# A nanobody against a plasmid stabilization protein

The nanobody covers a largely hydrophobic patch of β-strands on a plasmid stabilization protein from Planctomycetia, along with neighbouring loops and a helical stretch near the C-terminus.

Target sequence: MNGRISKRRAAERDLVDVFHYYLSKKTLKTARGFLTQAEATFERLAKMPSLGTRYHLPGRDDVEVRYMPISRFRMYIVFYRPATDGVEILRVIHGARDIESLAGLHPG

Starting nanobody: QVKLEESGGGLVQAGGSLRLSCAASGRPISDYSIGWFRQTPGKERELVAAIIHGLGITHYADSVKGRFTISRDNAKSTVYLQMNSLKPEDTAVYYCAALDLLTGRAYWGPGTQVTVSS

Computed backbone of the complex, before any changes:
């Protein structure tokens, strides 16, 4: 029995952005490979929603959020919520790129 | 809210080693990606090493690969930067930062000086 996969608009934009990144920096094959592995990861989570690590939202104990790396593209982290019949994909974020960008955000 | 405090900086001769610590209080460090940055006067901070949330996935700047190792001890709420084979160009103020990847909120420590003499 396959679980359902829903994606928030932000997650869909994240996937498009990563696809274009790999298309510009690597190859079409790598960009397609990313989407294939992302979907495979989402399918695994939909079958086993508790597989990822619990993420603790500040002040929101009533909201269950989890995260897990994308297979073969492990710098990309899926944030998701378990749902009754599957999962809701919230974001797909590069764990190092966003922290690296902080170098330019230090308060003057 | 998480508060970060670095320690372990100091003066060391080239070829030597130091271990920096970034102690966190307030929230578990596994809820954050933790990065070590360094800055020399008149330059922007640069990322040195990062460890991603509770996943144990690490990332390094090319200039420190093979010499520096980032690690995490969740029980002590501490992230370490082991710096080996130090060079004079590693001289900088080292900062730890915590980034909540989902919310985008970032927190910085006050920094610790590392000075590598030839």
């Amino acid at each position: 029995m396959n679980g359902r996969i829903s994606k928030r608009r932000a997650a869909e934009r994240d996937l498009v952005d990563v696809f274009h990144y790999y298309l510009s920096k690597k190859t079409l094959k790598t960009a397609r490979g990313f989407l294939t592995q992302a979907e495979a990861t989402f399918e695994r989570l939909a079958k086993m929603p508790s597989l990822g690590t619990r993420y603790h939202l500040p002040g929101r104990d009533d909201v269950e959020v989890r995260y897990m790396p994308i297979s073969r593209f492990r710098m990309y982290i899926v944030f998701y919520r378990p749902a009754t019949d599957g999962v809701e994909i919230l974001r797909v974020i590069h764990g190092a790129r966003d922290i690296e960008s902080l170098a330019g955000l230090h308060p003057g | 809210q998480v508060k970060l405090e670095e320690s372990g900086g100091g003066l060391v001769q080239a070829g030597g080693s130091l271990r920096l610590s970034c102690a966190a209080s307030g929230r578990p460090i596994s809820d954050y990606s933790i990065g070590w940055f360094r800055q020399t006067p008149g330059k922007e901070r640069e990322l040195v090493a990062a460890i991603i949330h509770g996943l144990g996935i690490t990332h390094y700047a090319d200039s420190v690969k093979g010499r520096f190792t980032i690690s995490r001890d969740n029980a002590k709420s501490t992230v370490y930067l082991q710096m080996n084979s130090l060079k004079p160009e590693d001289t900088a103020v080292y900062y730890c930062a915590a980034l909540d990847l989902l919310t985008g909120r970032a927190y910085w420590g006050p920094g610790t000086q590392v000075t590598v003499s030839s």

The structures and effects on binding are computed, so take them as plausible estimates rather than measurements. Numbering runs sequentially along each chain, with no antibody scheme. Each step is compared with the current lead, initially the starting nanobody.

## CDR3 and its base

Step 1, L102K, replaces a CDR3 leucine that lies against target Tyr55, Phe79 and Arg91. Predicted affinity decreases sharply, and the nanobody can no longer be placed reliably. Lysine probably suffers from burying its charge among aromatic rings, next to an arginine.

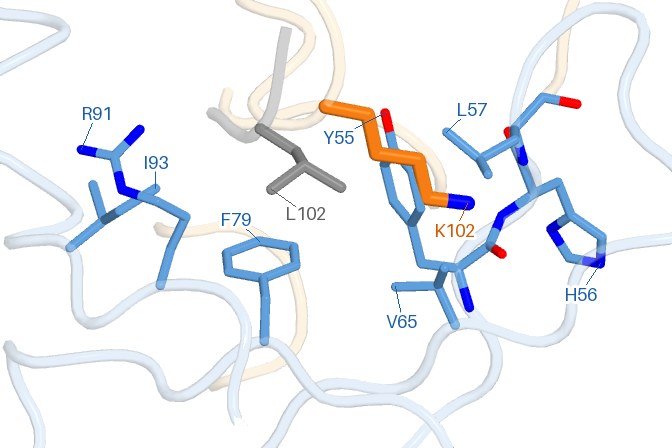
L102K laid onto the earlier pose, with the old side chain gray, the new one orange, and target residues, including Tyr55, Phe79 and Arg91, blue. These views use one predicted model apiece and draw its polar contacts as dashes; the text goes by what most predictions agree on, which may be fewer bonds.

Step 2 is A97T, at the base of CDR3, where alanine grazes target Ile99 and Leu102. Predicted affinity is essentially unchanged, and alanine stays. Threonine meets target Ile99 more fully, to no evident benefit.

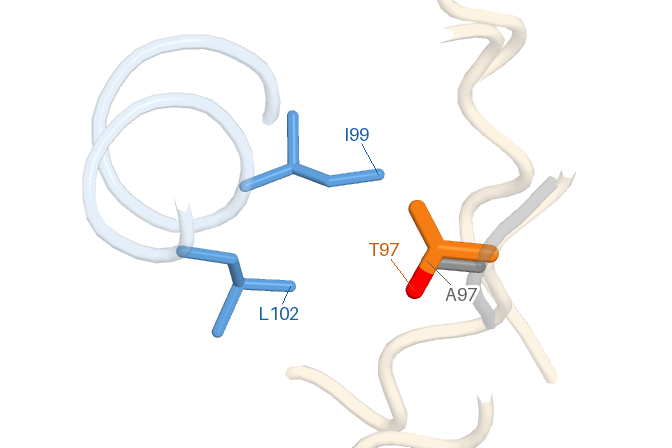
A97T beside target Ile99 and Leu102.

In step 3, R105A removes a CDR3 arginine that has no lasting contact with the target. The variant is expected to be a stronger binder and becomes the current lead. Alanine makes no steady contact either, so the contacts do not explain the gain.

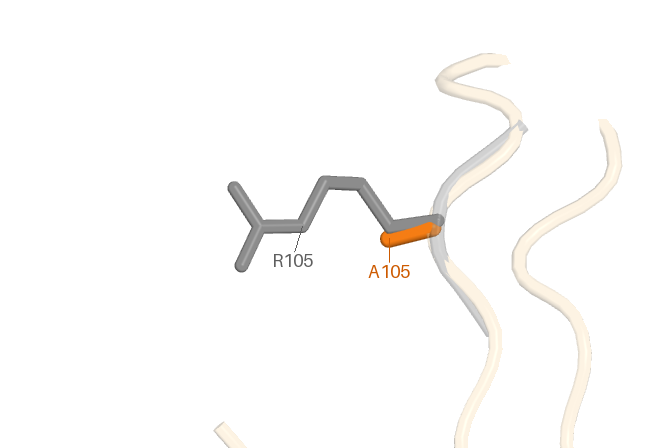
R105A, with no target residue close enough to draw.

## CDR2 and the centre of the interface

Step 4, L55P, changes a CDR2 leucine resting on target Tyr67, Pro69 and Ile77. This is predicted to impair binding. Proline reaches only the tyrosine, and binder Ile52 also loses target Ile77, suggesting that leucine's reach helps seat the loop.

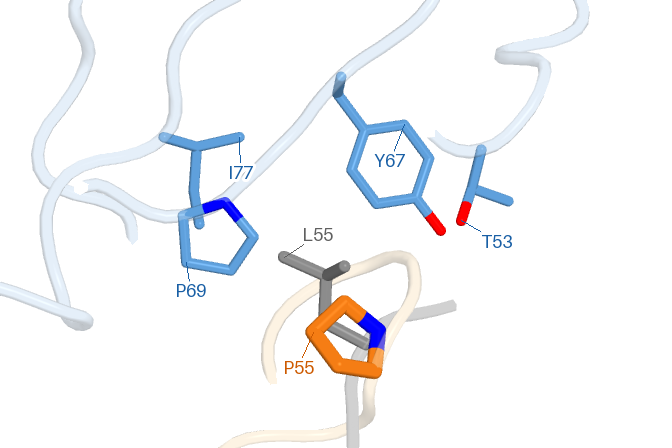
L55P with target Tyr67, Pro69 and Ile77.

Step 5 makes G35F in CDR1, where glycine just brushes target Ile99. Predicted affinity decreases greatly. The ring meets target Ala96, Ile99 and Leu102, but binder Leu47, His59 and Leu99 each lose a contact with that helical stretch. The added bulk may wedge the surfaces apart.

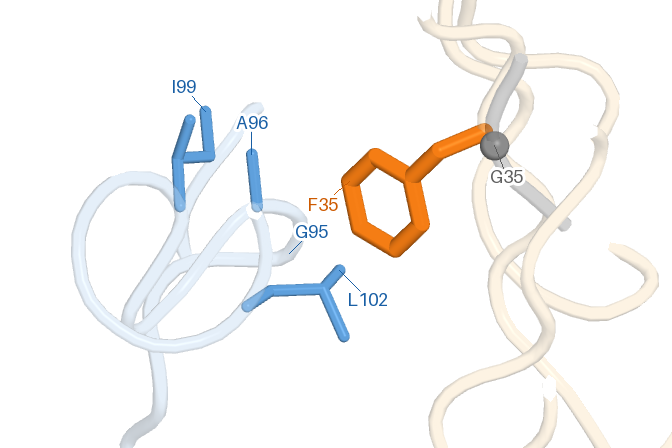
G35F among target Gly95, Ala96, Ile99 and Leu102.

Step 6, T58M, alters a CDR2 threonine with no steady partner on the target. The two designs are about level by the score, so threonine remains. Methionine finds no partner either, and the contacts gained and lost elsewhere seem to balance.

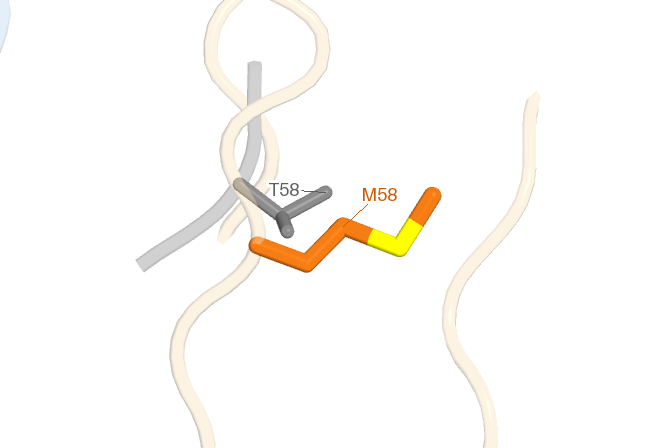
T58M, with no target residue within drawing range.

Step 7 combines G35A, I52N, G54T and T103A. Binder Ile52 sits against target Met75, Ile77 and Gly95, and the backbone of binder Gly54 hydrogen-bonds to target Tyr67. Binder Gly35 and Thr103 skim target Ile99 and Tyr55, respectively. The combination is far inferior by the score and yields no dependable pose. A polar asparagine on a nonpolar patch is one suspect, though no mutation is isolated.

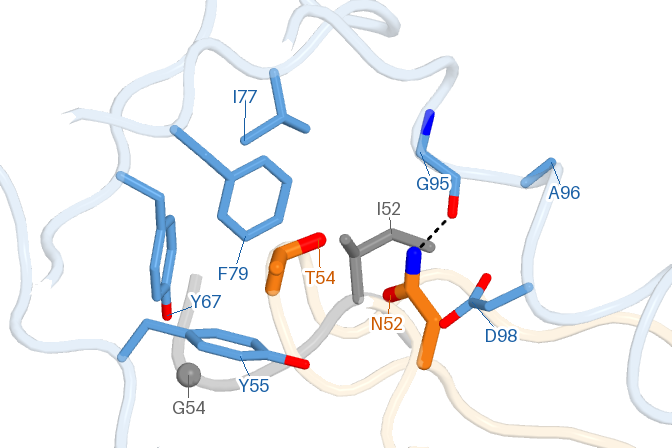
I52N and G54T near target Tyr67, Ile77 and Gly95.

## The aromatic face of the strands

Step 8, L101Y, replaces the CDR3 leucine nestled against target Phe79, Ile93 and Gly95. It is expected to reduce affinity severely. Tyrosine trades target Ile93 for Ile77, and binder Asp100 stops leaning on target Tyr55. The hollow probably fits a branched aliphatic group better than a long ring with a polar tip.

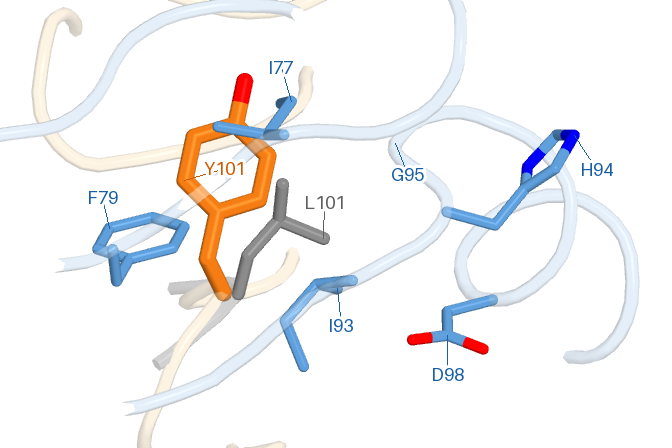
L101Y with target Ile77, Phe79, Ile93 and Gly95.

Step 9 brings together I57S, T58A, A97P and L102A. Binder Ile57 covers target Pro69, Arg74 and Met75, and binder Leu102 covers target Tyr55, Phe79 and Arg91; the other two positions make little or no contact. Predicted affinity decreases steeply, with no convincing placement of the nanobody. Losing two hydrophobic anchors could account for this, although proline might also distort the base of CDR3.

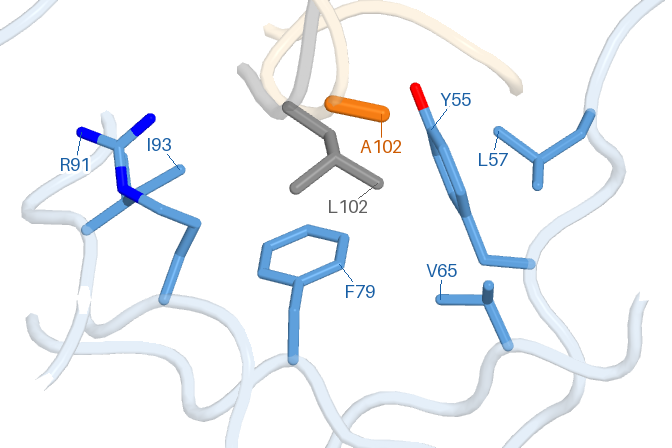
L102A facing target Tyr55, Phe79 and Arg91.

Step 10 is H53N, at a CDR2 histidine touching target Tyr55, Tyr67 and Phe79. It is predicted to improve binding and is carried forward. Asparagine keeps only target Tyr67, while binder Asp31 gains target Tyr55 and binder Ser33 hydrogen-bonds to the backbone of target Gly95. A smaller residue may let the neighbouring loop settle.

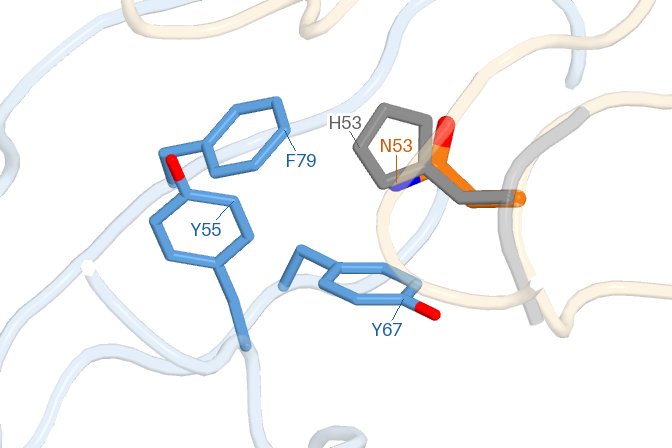
H53N beside target Tyr55, Tyr67 and Phe79.

## Between the strands and the helical stretch

Step 11 introduces R27P, G54E, L55Q and L99Y. Binder Arg27 holds the target's His56 backbone and Pro58, binder Gly54 and Leu55 engage the patch around target Tyr67, and binder Leu99 lies on target Asp98 and Ile99. A much weaker binder is expected. The pose shifts, and although the new tyrosine keeps leucine's partners, the other three positions lose most or all of their grip, which probably explains the drop.

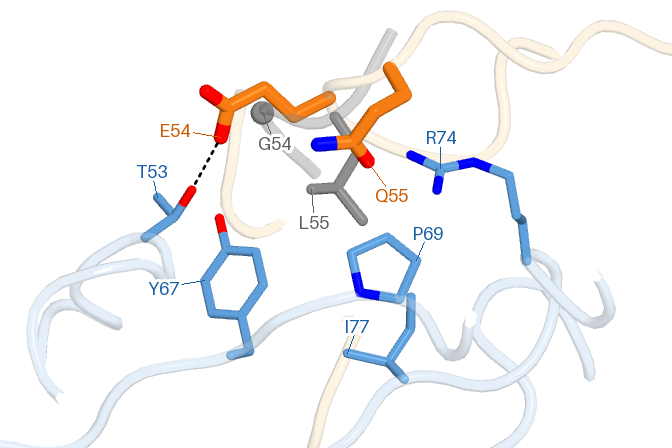
L55Q and G54E with target Thr53, Tyr67, Pro69 and Arg74.

Step 12 makes L99R alone, at that same CDR3 leucine over target Asp98 and Ile99. The variant is inferior by the score. Arginine hydrogen-bonds to the target's Asp98 backbone and Ser101, but binder Asn53 and Gly54 let go of target Tyr67, and binder Leu101 loses target Ile93. Those losses seem to outweigh the new bonds.

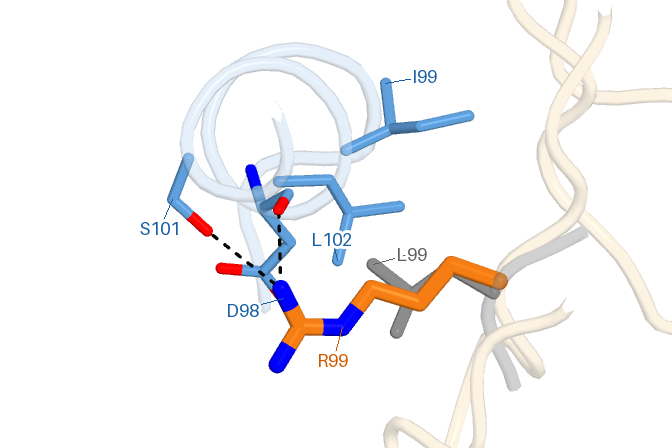
L99R alongside target Asp98, Ile99, Ser101 and Leu102.

Step 13, G54Y, adds a ring where the CDR2 backbone hydrogen-bonds to target Tyr67. This is predicted to impair binding heavily. Tyrosine lies against target Thr53 and Tyr67, but the hydrogen bond disappears and binder Ile52 and Asn53 each lose a contact. So large a group probably displaces the loop.

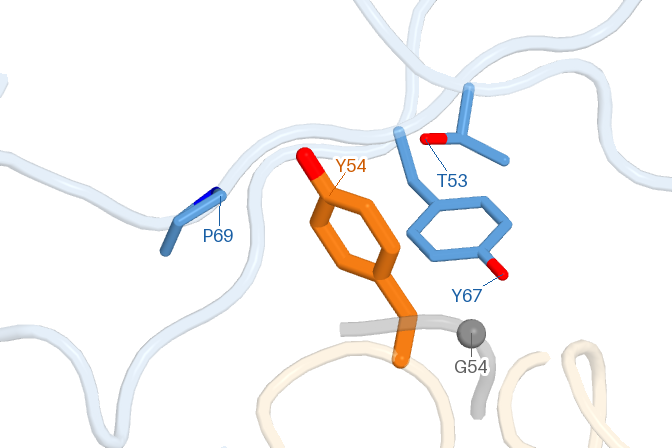
G54Y near target Thr53, Tyr67 and Pro69.

In step 14, S33A removes the CDR1 hydroxyl that bonds to the backbone of target Gly95. Predicted affinity increases, making this the current lead. Alanine only grazes target Ile99, while binder Ile57 picks up target Met75. Perhaps the hydrogen bond never repays the cost of stripping water from serine.

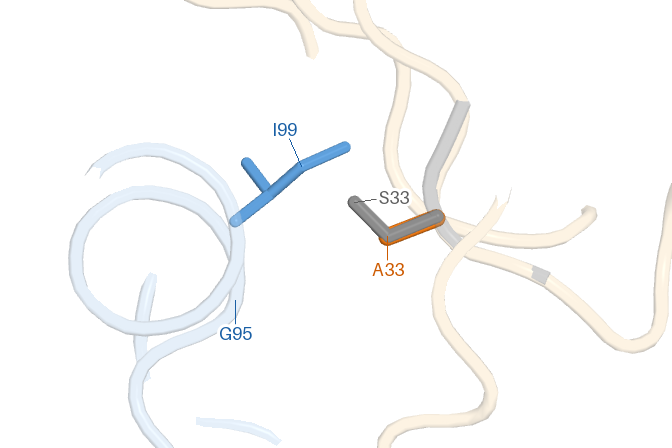
S33A with target Gly95 and Ile99.

Step 15 combines S30D, I34S, L55F and L101F. Binder Ser30 bonds through its backbone to target Tyr67, binder Ile34 skims target Ile99, and the two leucines cover the strands around target Ile77 and Phe79. The result is far inferior by the score, and its pose is uncertain. The rings may crowd the interface, or serine may loosen the nanobody's core; these effects cannot be separated.

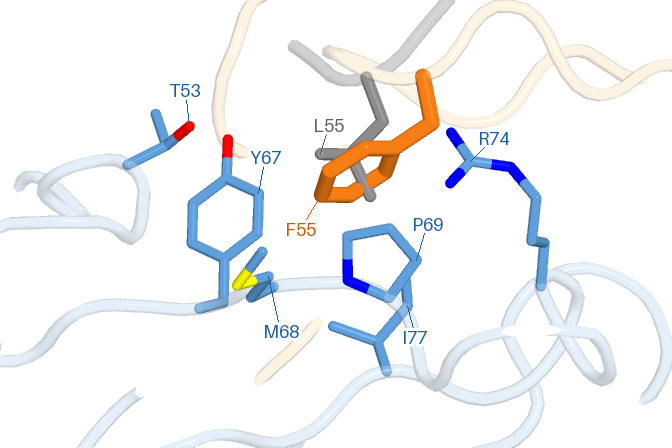
L55F among target Tyr67, Pro69, Arg74 and Ile77.

Step 16 repeats L101Y, now with binder Asn53 and Ala33 in place and the leucine still against target Phe79, Ile93 and Gly95. The variant is expected to be a far weaker binder. This time the ring meets target Tyr55, Tyr67 and Phe79, while binder Asn53 and Gly54 lose target Tyr67. In both tyrosine models the contact with target Ile93 is missing, again suggesting a poor fit.

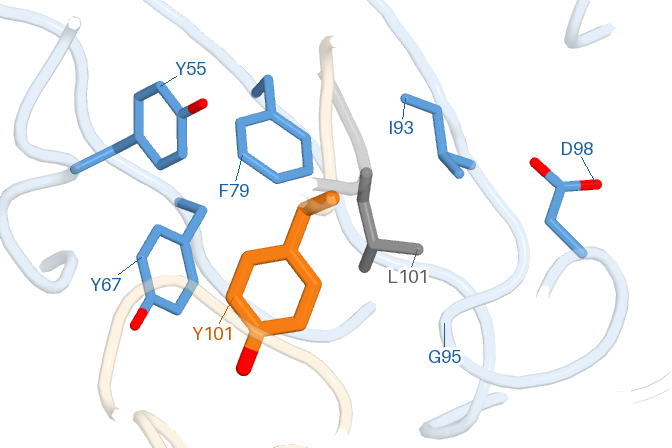
L101Y with target Tyr55, Tyr67, Phe79 and Ile93.

Step 17 returns to L99R, at a leucine that now touches target Asp98, Ile99 and Leu102. Predicted affinity decreases. Arginine keeps these partners, but the same contacts with target Tyr67 and Ile93 vanish as in step 12, so the cost again appears to be paid on the strands.

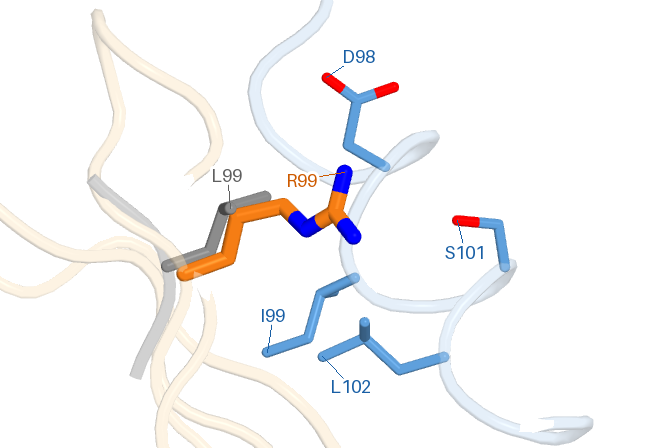
L99R against target Asp98, Ile99 and Leu102.

## The rim around the target's tyrosines

Step 18, N53H, restores histidine where the binder's asparagine touches target Tyr67. It is expected to reduce affinity greatly. Histidine finds no stable partner, binder Gly54 loses its hydrogen bond, and binder Leu101 slips from target Ile93. As in step 10, the smaller amide seems easier to accommodate.

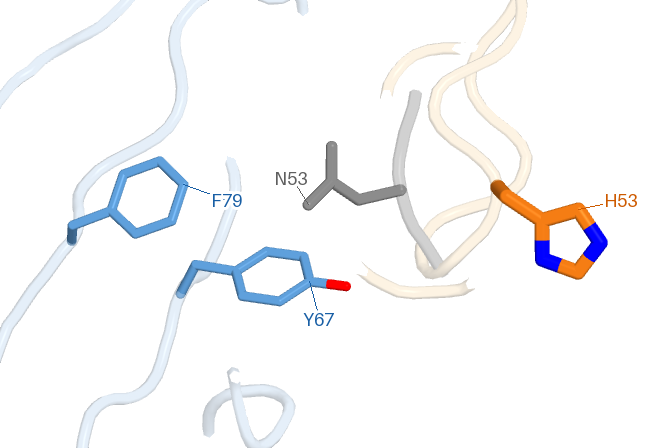
N53H near target Tyr67 and Phe79.

Step 19 combines P28T, G54D, L99R and T103L. Binder Pro28 and Thr103 lightly touch target His56 and Tyr55, respectively; binder Gly54 bonds to target Tyr67; and binder Leu99 rests on target Asp98, Ile99 and Leu102. The set is superior by the score and becomes the current lead.

Binder Leu103 now reaches target Leu57 and Pro58, and binder Arg99 adds a salt bridge to target Asp98. The binder's Asp54 preserves the backbone hydrogen bond, while its Thr28 makes no steady contact. Since L99R alone lowers predicted affinity, its companions presumably offset its cost or help position it, but none can be credited individually.

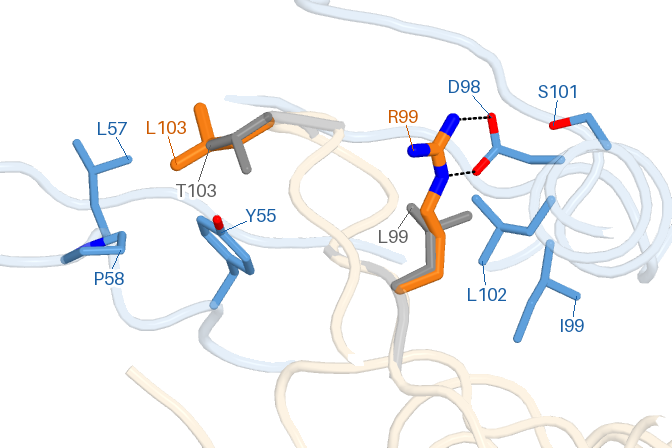
L99R and T103L with target Leu57, Pro58, Asp98 and Ile99.

## The whole interface

The best design comes from step 19 and carries P28T, S33A, H53N, G54D, L99R, T103L and R105A. Its interface is modelled with confidence, and it is expected to be a much stronger binder than the starting nanobody.

Final sequence: QVKLEESGGGLVQAGGSLRLSCAASGRTISDYAIGWFRQTPGKERELVAAIINDLGITHYADSVKGRFTISRDNAKSTVYLQMNSLKPEDTAVYYCAARDLLLGAAYWGPGTQVTVSS

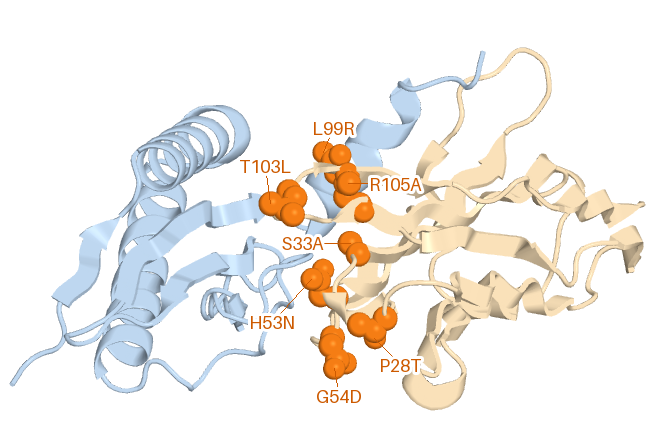
The final complex, with the target pale blue, the binder pale orange and side chains that differ from the start as orange spheres.

The predictions favor aliphatic side chains over the target's strands and adjoining loops: leucine at binder positions 55, 101 and 102 and, on less direct evidence, isoleucine at 52 and 57. They also favor small residues at binder positions 33 and 53, alanine at 105, and a position 54 that keeps its backbone bond to target Tyr67, as glycine and aspartate can.

Around this centre, binder Phe37, Leu47 and Trp108 cover the helical stretch, and binder Arg27 and Asp31 hold target His56, although none is tested alone. Binder Arg99 and Leu103 extend the interface, but are favored only as part of a combination.

The predictions argue against lysine at binder position 102, proline at 55, histidine at 53, and bulky rings at 35, 54 or 101. On this target, a new contact tends to be a poor trade when it unseats the nanobody's hold elsewhere.